Researcher: A lone histidine sits among arginines and a lysine at this site on the 50S ribosomal protein L7Ae-like protein from Bacillota.

The target is: MFLECKERILVGEPDLKTKKKKVIGLKQTLRAIQQNKSCVVYLANDVDEHIIRRLKMACHGKDVKIVITQVGRKELGQICRIDVSAAVVALVQE

The starting 83-residue minibinder is: SNNNMSKAEAKKELEKLLDEMQGLSEDSEEFDKKFMKALKIAEENLSDEILDEIDKSVPDDGDDSLIDFVKEVKKYLEALENQ

Predicted complex (target, then binder):
Amino acid sequence: MFLECKERILVGEPDLKTKKKKVIGLKQTLRAIQQNKSCVVYLANDVDEHIIRRLKMACHGKDVKIVITQVGRKELGQICRIDVSAAVVALVQE
Amino acid sequence: SNNNMSKAEAKKELEKLLDEMQGLSEDSEEFDKKFMKALKIAEENLSDEILDEIDKSVPDDGDDSLIDFVKEVKKYLEALENQ
Repeated sequence: MFLECKERILVGEPDLKTKKKKVIGLKQTLRAIQQNKSCVVYLANDVDEHIIRRLKMACHGKDVKIVITQVGRKELGQICRIDVSAAVVALVQE
Repeated sequence: SNNNMSKAEAKKELEKLLDEMQGLSEDSEEFDKKFMKALKIAEENLSDEILDEIDKSVPDDGDDSLIDFVKEVKKYLEALENQ
């Protein structure tokens, strides 16, 4: 059982070169966490505090890492190559 | 396949959760707990394919989107119950 949901600040891009499934947005990320999937969750630096609280509550006791990036939601969307800004992006192990 | 009673009970529980959530601050821990319960009900009663369709139809960048998501889940349960 993975109990640790610790925040780390990473500089630079999320690791998007893996073959892990990329999910976009809070709801899809919460669903993956609730399904006990192993996740790395990247947060834009302008994410609302309540979104962080929701993620921490959902990931308690689960194999989830939460990473607060140094980029805003527009730039995080661009890094993930999506047409919209993204406050939350998760890499999910299938 | 069906258990109309099970879907009707899931719908009724979602209605209760929605009423309670609408009376709470969306910044509150109690709101979050109720949303996670609603999400569990959704996952137990709707396929991943339907849930993905609902995710696409509901914006994902604001607090209102959580309540709208639960409302859409209820709508799909109602449609399945009427079949």

Modeller: All structures and binding effects here are computed predictions, not laboratory measurements. Mutated positions belong to the binder, and the residues they touch belong to the target. Each trial is compared with the working design, the best so far, which changes only when I say so.

Researcher: The first trial has L to I at position 39, D to Q at position 52 and L to M at position 66. L39 rests against target L30, R31 and Q34, D52 pairs with R31, and L66 touches R54. Is binding predicted to improve?

Modeller: No, it worsens, and the binder has no reliable placement. Removing a negative charge beside R31 may contribute.

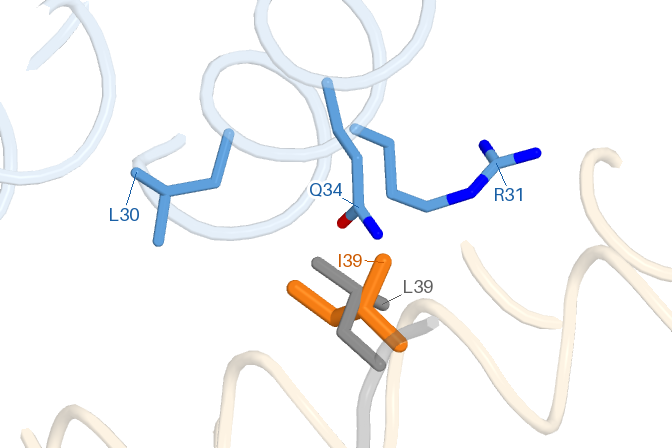
L to I at position 39 near target L30, R31 and Q34, with the old side chain gray, the new orange and target residues blue. These views use one predicted model apiece and draw its polar contacts as dashes; only those that persist from model to model count as bonds in the text.

Researcher: Next, E to L at position 26, a loop residue whose backbone bonds to target R54, and F to I at position 69, against target K27. Stronger or weaker in the prediction?

Modeller: Weaker, with an uncertain pose. Isoleucine may cover the lysine's carbon chain less well, though either mutation could be responsible.

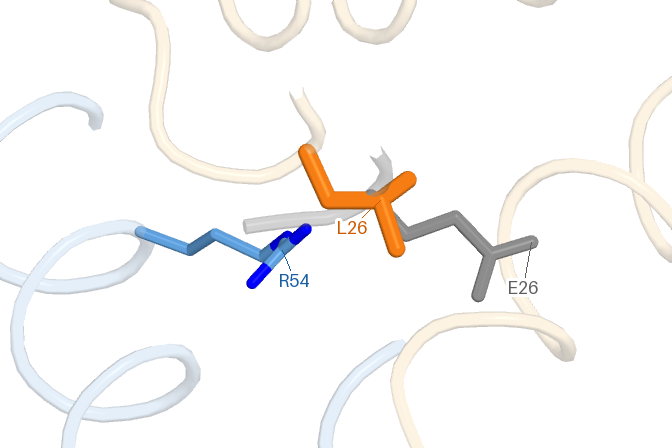
E to L at position 26, with target R54.

Researcher: Take D to E at position 48, D to N at position 55, D to E at position 60 and D to L at position 63. D48 grazes target R31 and Q35, while the others form salt bridges with R31, K27 and R54, respectively. Which way does predicted binding move?

Modeller: Downward, without a dependable pose. Removing acids probably suits this positive surface poorly, but no single mutation is isolated.

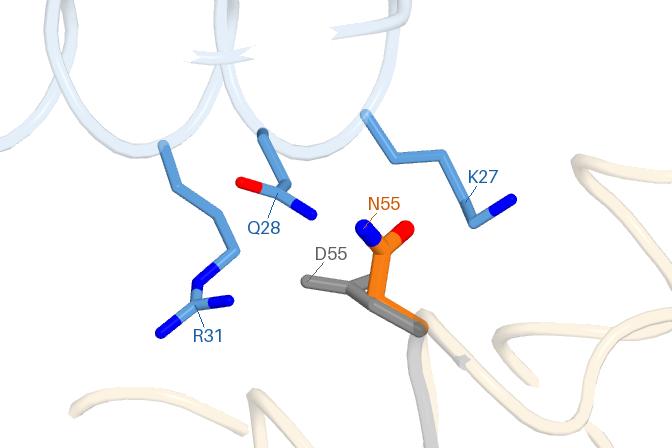
D to N at position 55, overlaid on the earlier pose, with target K27, Q28 and R31.

Researcher: Do L to T at position 39, D to Y at position 52 and D to N at position 60 improve modelled binding? The originals touch target L30, R31 and K27, respectively.

Modeller: No, it worsens, and the placement is unclear. Again D52 is replaced, hinting that its salt bridge matters.

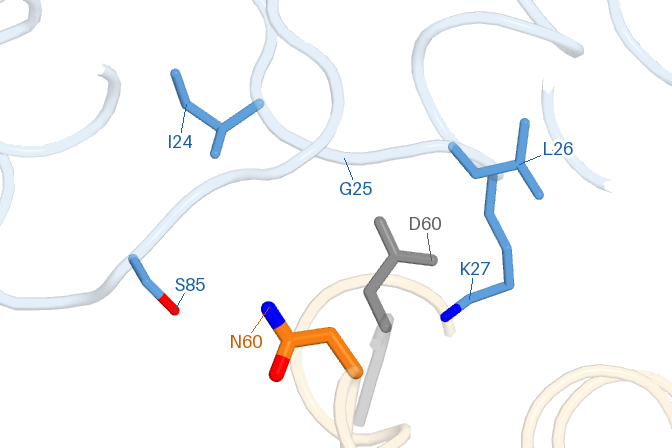
D to N at position 60, overlaid on the earlier pose, with target G25, L26 and K27.

Researcher: Now D to K at position 27, whose backbone bonds to target R53. Is predicted binding stronger or weaker?

Modeller: Stronger. The lysine keeps that bond and lies against the histidine, target H50. Its longer carbon chain probably supplies useful contact despite the positive charge. This becomes the working design.

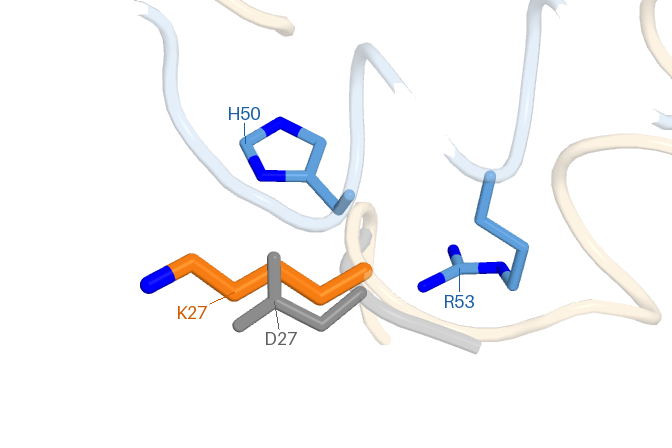
D to K at position 27, with target H50 and R53.

Researcher: Consider E to W at position 29, and D to E at positions 32, 55 and 60. E29 touches target M57, D32 bridges R53 and R54, D55 pairs with R31, and D60 with K27. Where does computed binding go?

Modeller: Sharply downward, with no trustworthy pose. The lengthened acids keep their charge, so their reach or the tryptophan's bulk may be the problem.

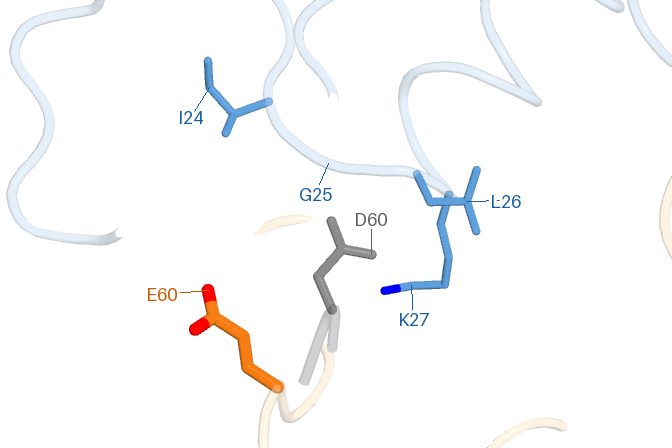
D to E at position 60, overlaid on the earlier pose, with target G25, L26 and K27.

Researcher: Does E to V at position 43 improve predicted binding? The glutamate hydrogen-bonds to target Q34 and touches Q35.

Modeller: No, it's roughly neutral. Valine touches both glutamines, and binder D48 gains a backbone bond to target R31, but binder D60 loses its salt bridge. These changes may cancel, and the mutation isn't kept.

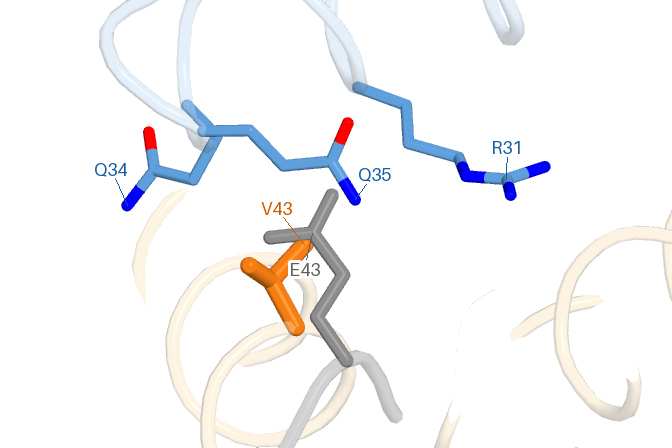
E to V at position 43, with target R31, Q34 and Q35.

Researcher: Next come E to N at position 29, beside target M57, E to D at position 43, beside Q34, and D to L at position 63, which bonds to H50 and R54. Stronger or weaker, as modelled?

Modeller: Much weaker, with the pose unresolved. Leucine can make neither of D63's polar bonds, a plausible cause.

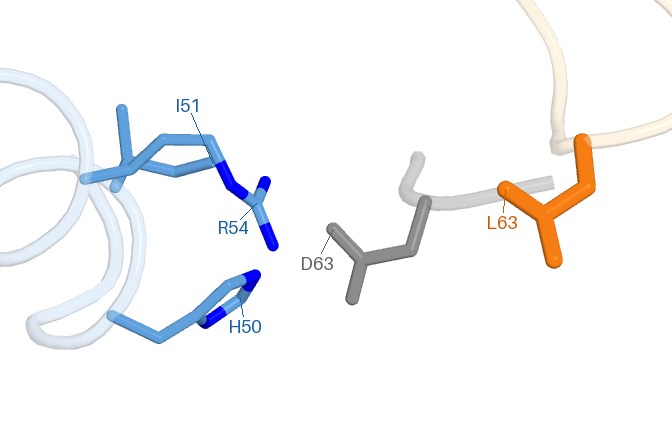
D to L at position 63, overlaid on the earlier pose, with target H50, I51 and R54.

Researcher: Take L to S at position 39, D to F at position 60 and D to W at position 63. These touch target L30 and R31, G25 through K27, and H50 and R54, respectively. Which direction is predicted?

Modeller: Steeply downward, and no placement is convincing. Large rings may crowd the site while giving up the acids' charge pairing.

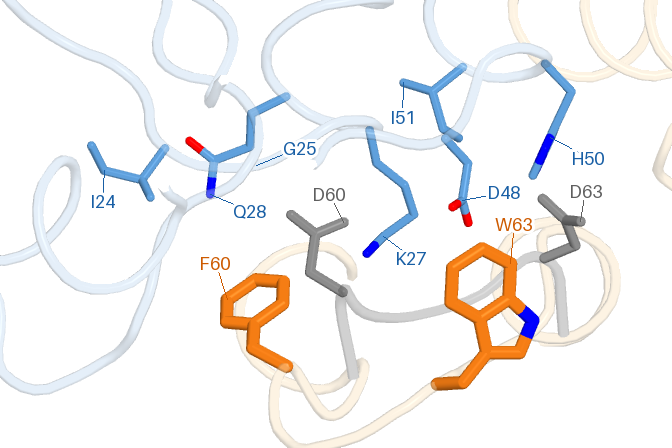
D to F at position 60 and D to W at position 63, overlaid on the earlier pose, with target K27 and H50.

Researcher: Do D to A at position 32 and L to F at position 66 improve computed binding? D32 bridges target R53 and R54, and L66 touches K27 and R54.

Modeller: No, it becomes far worse, with a doubtful pose. Alanine cannot pair with arginine, though the phenylalanine may share the blame.

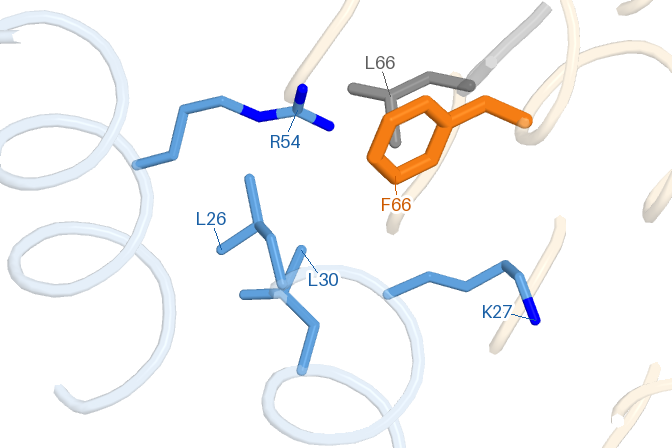
L to F at position 66, with target L26, K27, L30 and R54.

Researcher: Now K to R at position 37, E to V at position 43, D to N at position 55 and D to G at position 60. K37 has no steady contact, E43 bonds to target Q34, D55 pairs with R31, and D60 with K27. Is predicted binding stronger or weaker?

Modeller: Stronger, and all four enter the working design. V43 touches target Q34 and Q35, N55 touches Q28, and G60 bonds to K27 through its backbone. Binder D61 now reaches target G25, so glycine may let the loop settle differently. Valine alone was neutral, suggesting that the other mutations matter, and the acids at 55 and 60 appear dispensable.

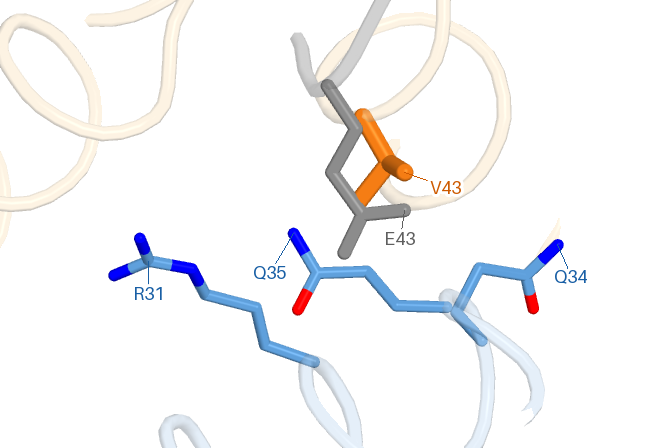
E to V at position 43, with target R31, Q34 and Q35.

Researcher: Consider E to F at position 26, D to E at position 32, F to Y at position 35 and L to V at position 39. E26 and D32 bond to target R54, F35 grazes L30, and L39 touches L30 and Q34. How does modelled binding shift?

Modeller: Far downward, without a credible pose. Glutamate at 32 again accompanies a large loss, so aspartate's shorter reach may matter.

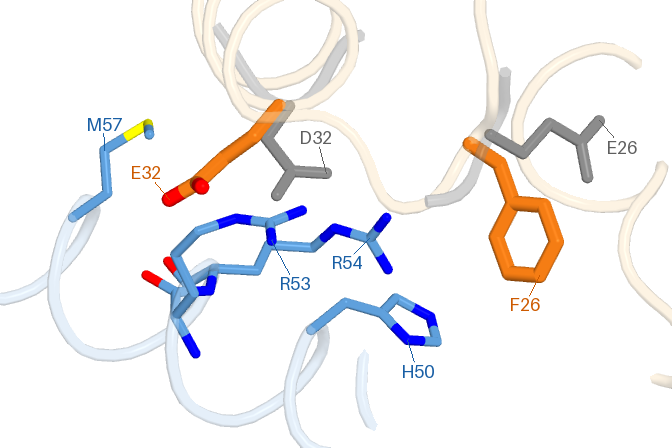
D to E at position 32 and E to F at position 26, overlaid on the earlier pose, with target R53 and R54.

Researcher: Do M to Y at position 36, S to M at position 65 and L to Q at position 66 improve predicted binding? M36 meets target L30 and A58, S65 brushes K27, and L66 leans on it.

Modeller: No, it's much worse, and the placement is uncertain. Tyrosine may be too bulky for that nonpolar patch.

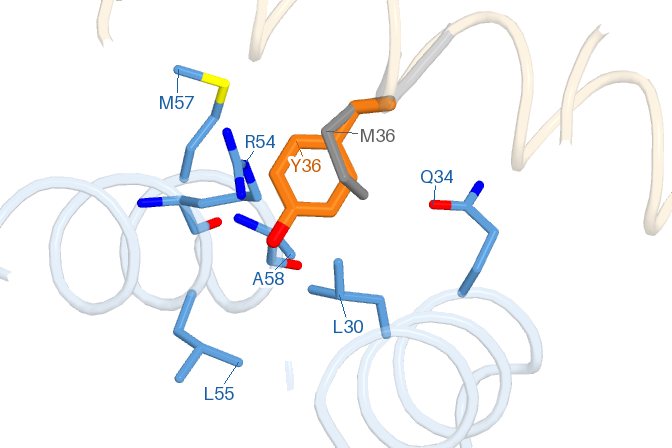
M to Y at position 36, overlaid on the earlier pose, with target L30, M57 and A58.

Researcher: Next, L to M at position 39, V to I at position 43, D to S at position 63 and S to F at position 65. The first two touch target Q34, D63 bonds to H50 and R54, and S65 grazes K27. Stronger or weaker in the prediction?

Modeller: Much weaker, with no settled pose. Losing D63 is again a suspect, though never tested alone.

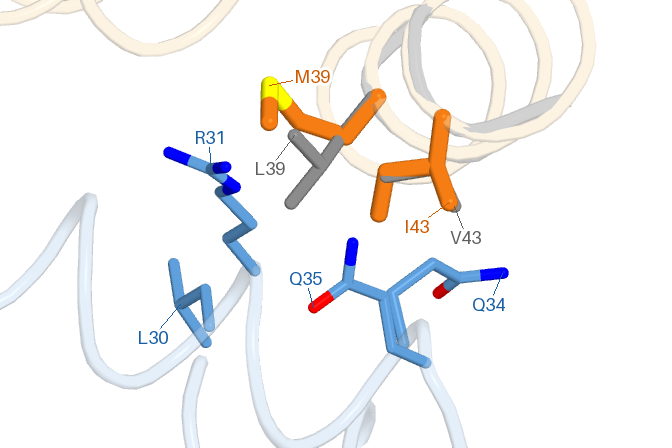
V to I at position 43 and L to M at position 39, overlaid on the earlier pose, with target L30, R31, Q34 and Q35.

Researcher: Take K to M at position 33, F to Y at position 35, L to H at position 39 and L to E at position 66. K33 touches target M57, F35 and L39 lie by L30, and L66 meets K27. Does computed binding move?

Modeller: It stays about level, so none is kept. M33 still touches target M57, Y35 reaches R54, and H39 hydrogen-bonds to Q34. E66 gains a salt bridge to R54 as binder D63 loses its own, perhaps an even trade.

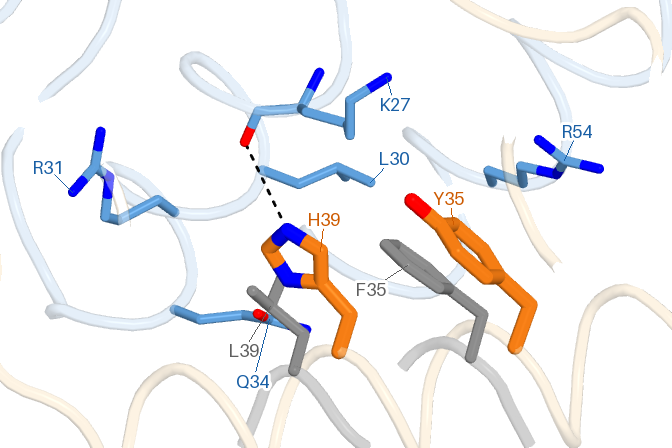
L to H at position 39 and F to Y at position 35, with target L30, R31, Q34 and R54.

Researcher: Do K to I at position 27, S to A at position 28, L to F at position 51 and L to M at position 66 improve modelled binding? Binder K27 meets target H50 and R53, S28 brushes R53, L51 touches R31, and L66 touches target K27.

Modeller: No, it's far worse. F51 and M66 both touch target K27, but I27 and A28 make no steady contact, and neighbouring contacts with R54 and M57 disappear. That end of the interface probably loosens.

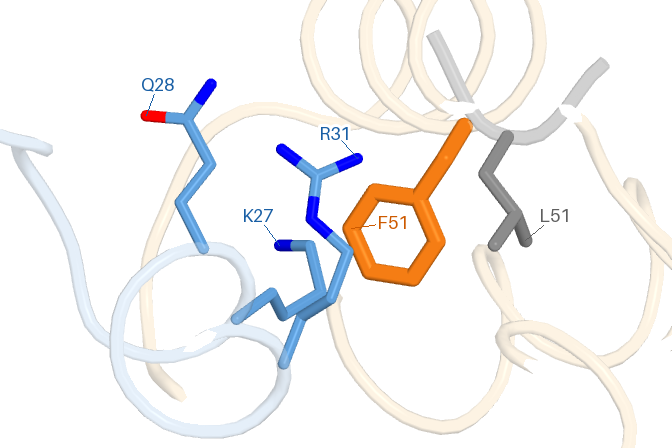
L to F at position 51, with target K27, Q28 and R31.

Researcher: Now K to R at position 11, E to T at position 26 and N to Q at position 55. K11 has no steady contact, E26's backbone bonds to target R54, and N55 touches Q28. Is predicted binding stronger or weaker?

Modeller: Stronger, and all three join the working design. T26 keeps the backbone bond, while Q55 only skims the target. Binder D61 gains a salt bridge to target K27, so the benefit may be indirect.

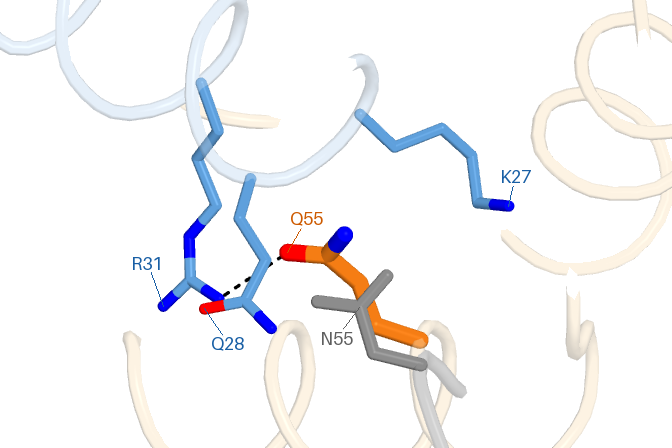
N to Q at position 55, with target K27, Q28 and R31.

Researcher: Consider M to L at position 36, against target M57 and A58, and S to L at position 57, which has no steady contact. Which way does predicted binding go?

Modeller: Sharply downward, with an unreliable pose. The contacts don't explain why.

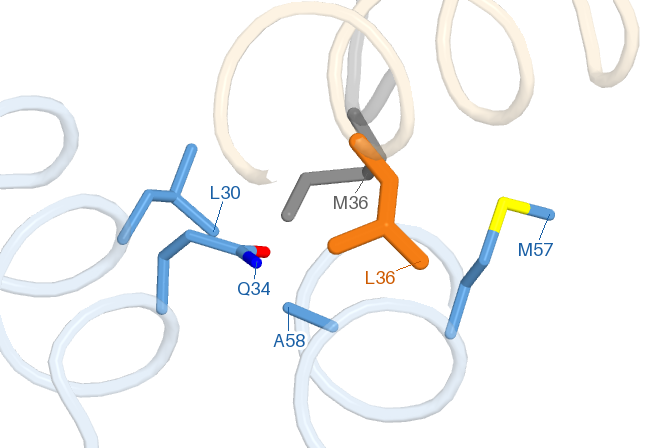
M to L at position 36, overlaid on the earlier pose, with target L30, Q34, M57 and A58.

Researcher: Does M to L at position 36, by target M57 and A58, improve computed binding alongside S to T at position 6, which has no steady contact?

Modeller: Yes, and both are kept. L36 touches target L30, M57 and A58 and makes a backbone bond to Q34, while T6 stays uninvolved. Leucine seems to fit this patch, which points to the mutation at position 57 as the previous trial's problem.

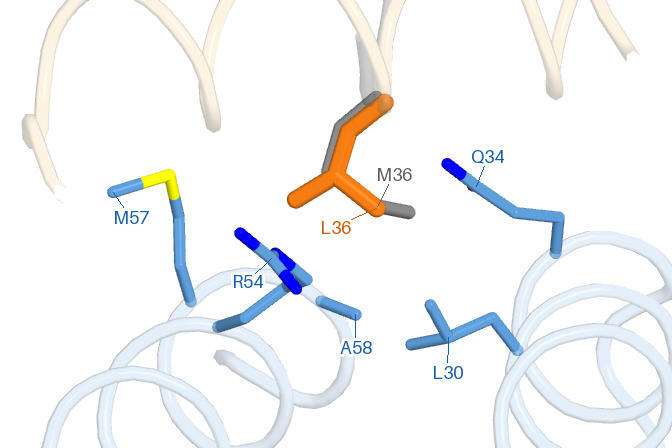
M to L at position 36, with target L30, Q34, R54, M57 and A58.

Researcher: Which design is best overall?

Modeller: That last one, predicted to bind far better than the start, with a confidently modelled interface.

Its sequence is: SNNNMTKAEARKELEKLLDEMQGLSTKSEEFDKKFLRALKIAVENLSDEILDEIQKSVPGDGDDSLIDFVKEVKKYLEALENQ

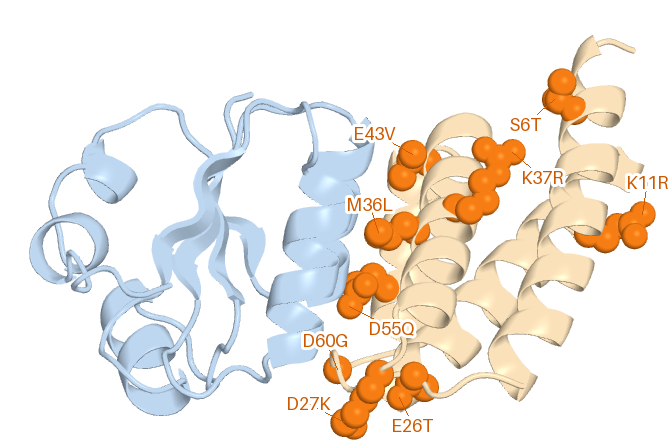
The final complex, with the target pale blue, the binder pale orange and side chains differing from the start as orange spheres.

Researcher: What does this target want from a binder?

Modeller: The predictions favor well-placed acids around a nonpolar centre. Binder D32 pairs with target R53 and R54, D63 with H50 and R54, D48 and D52 with R31, and D61 with K27. Between them, they favor leucine at 36 against target L30, M57 and A58, with binder L39 and V43 along target Q34, and L66 and F69 against target K27. In the loops, they favor lysine at 27 beside target H50, and accommodate threonine at 26 and glycine at 60.

They argue against replacing the aspartates at 32, 52 or 63, putting large rings at 36 or 60, or placing leucine at 57. Those warnings all come from combined mutations, so each remains an inference.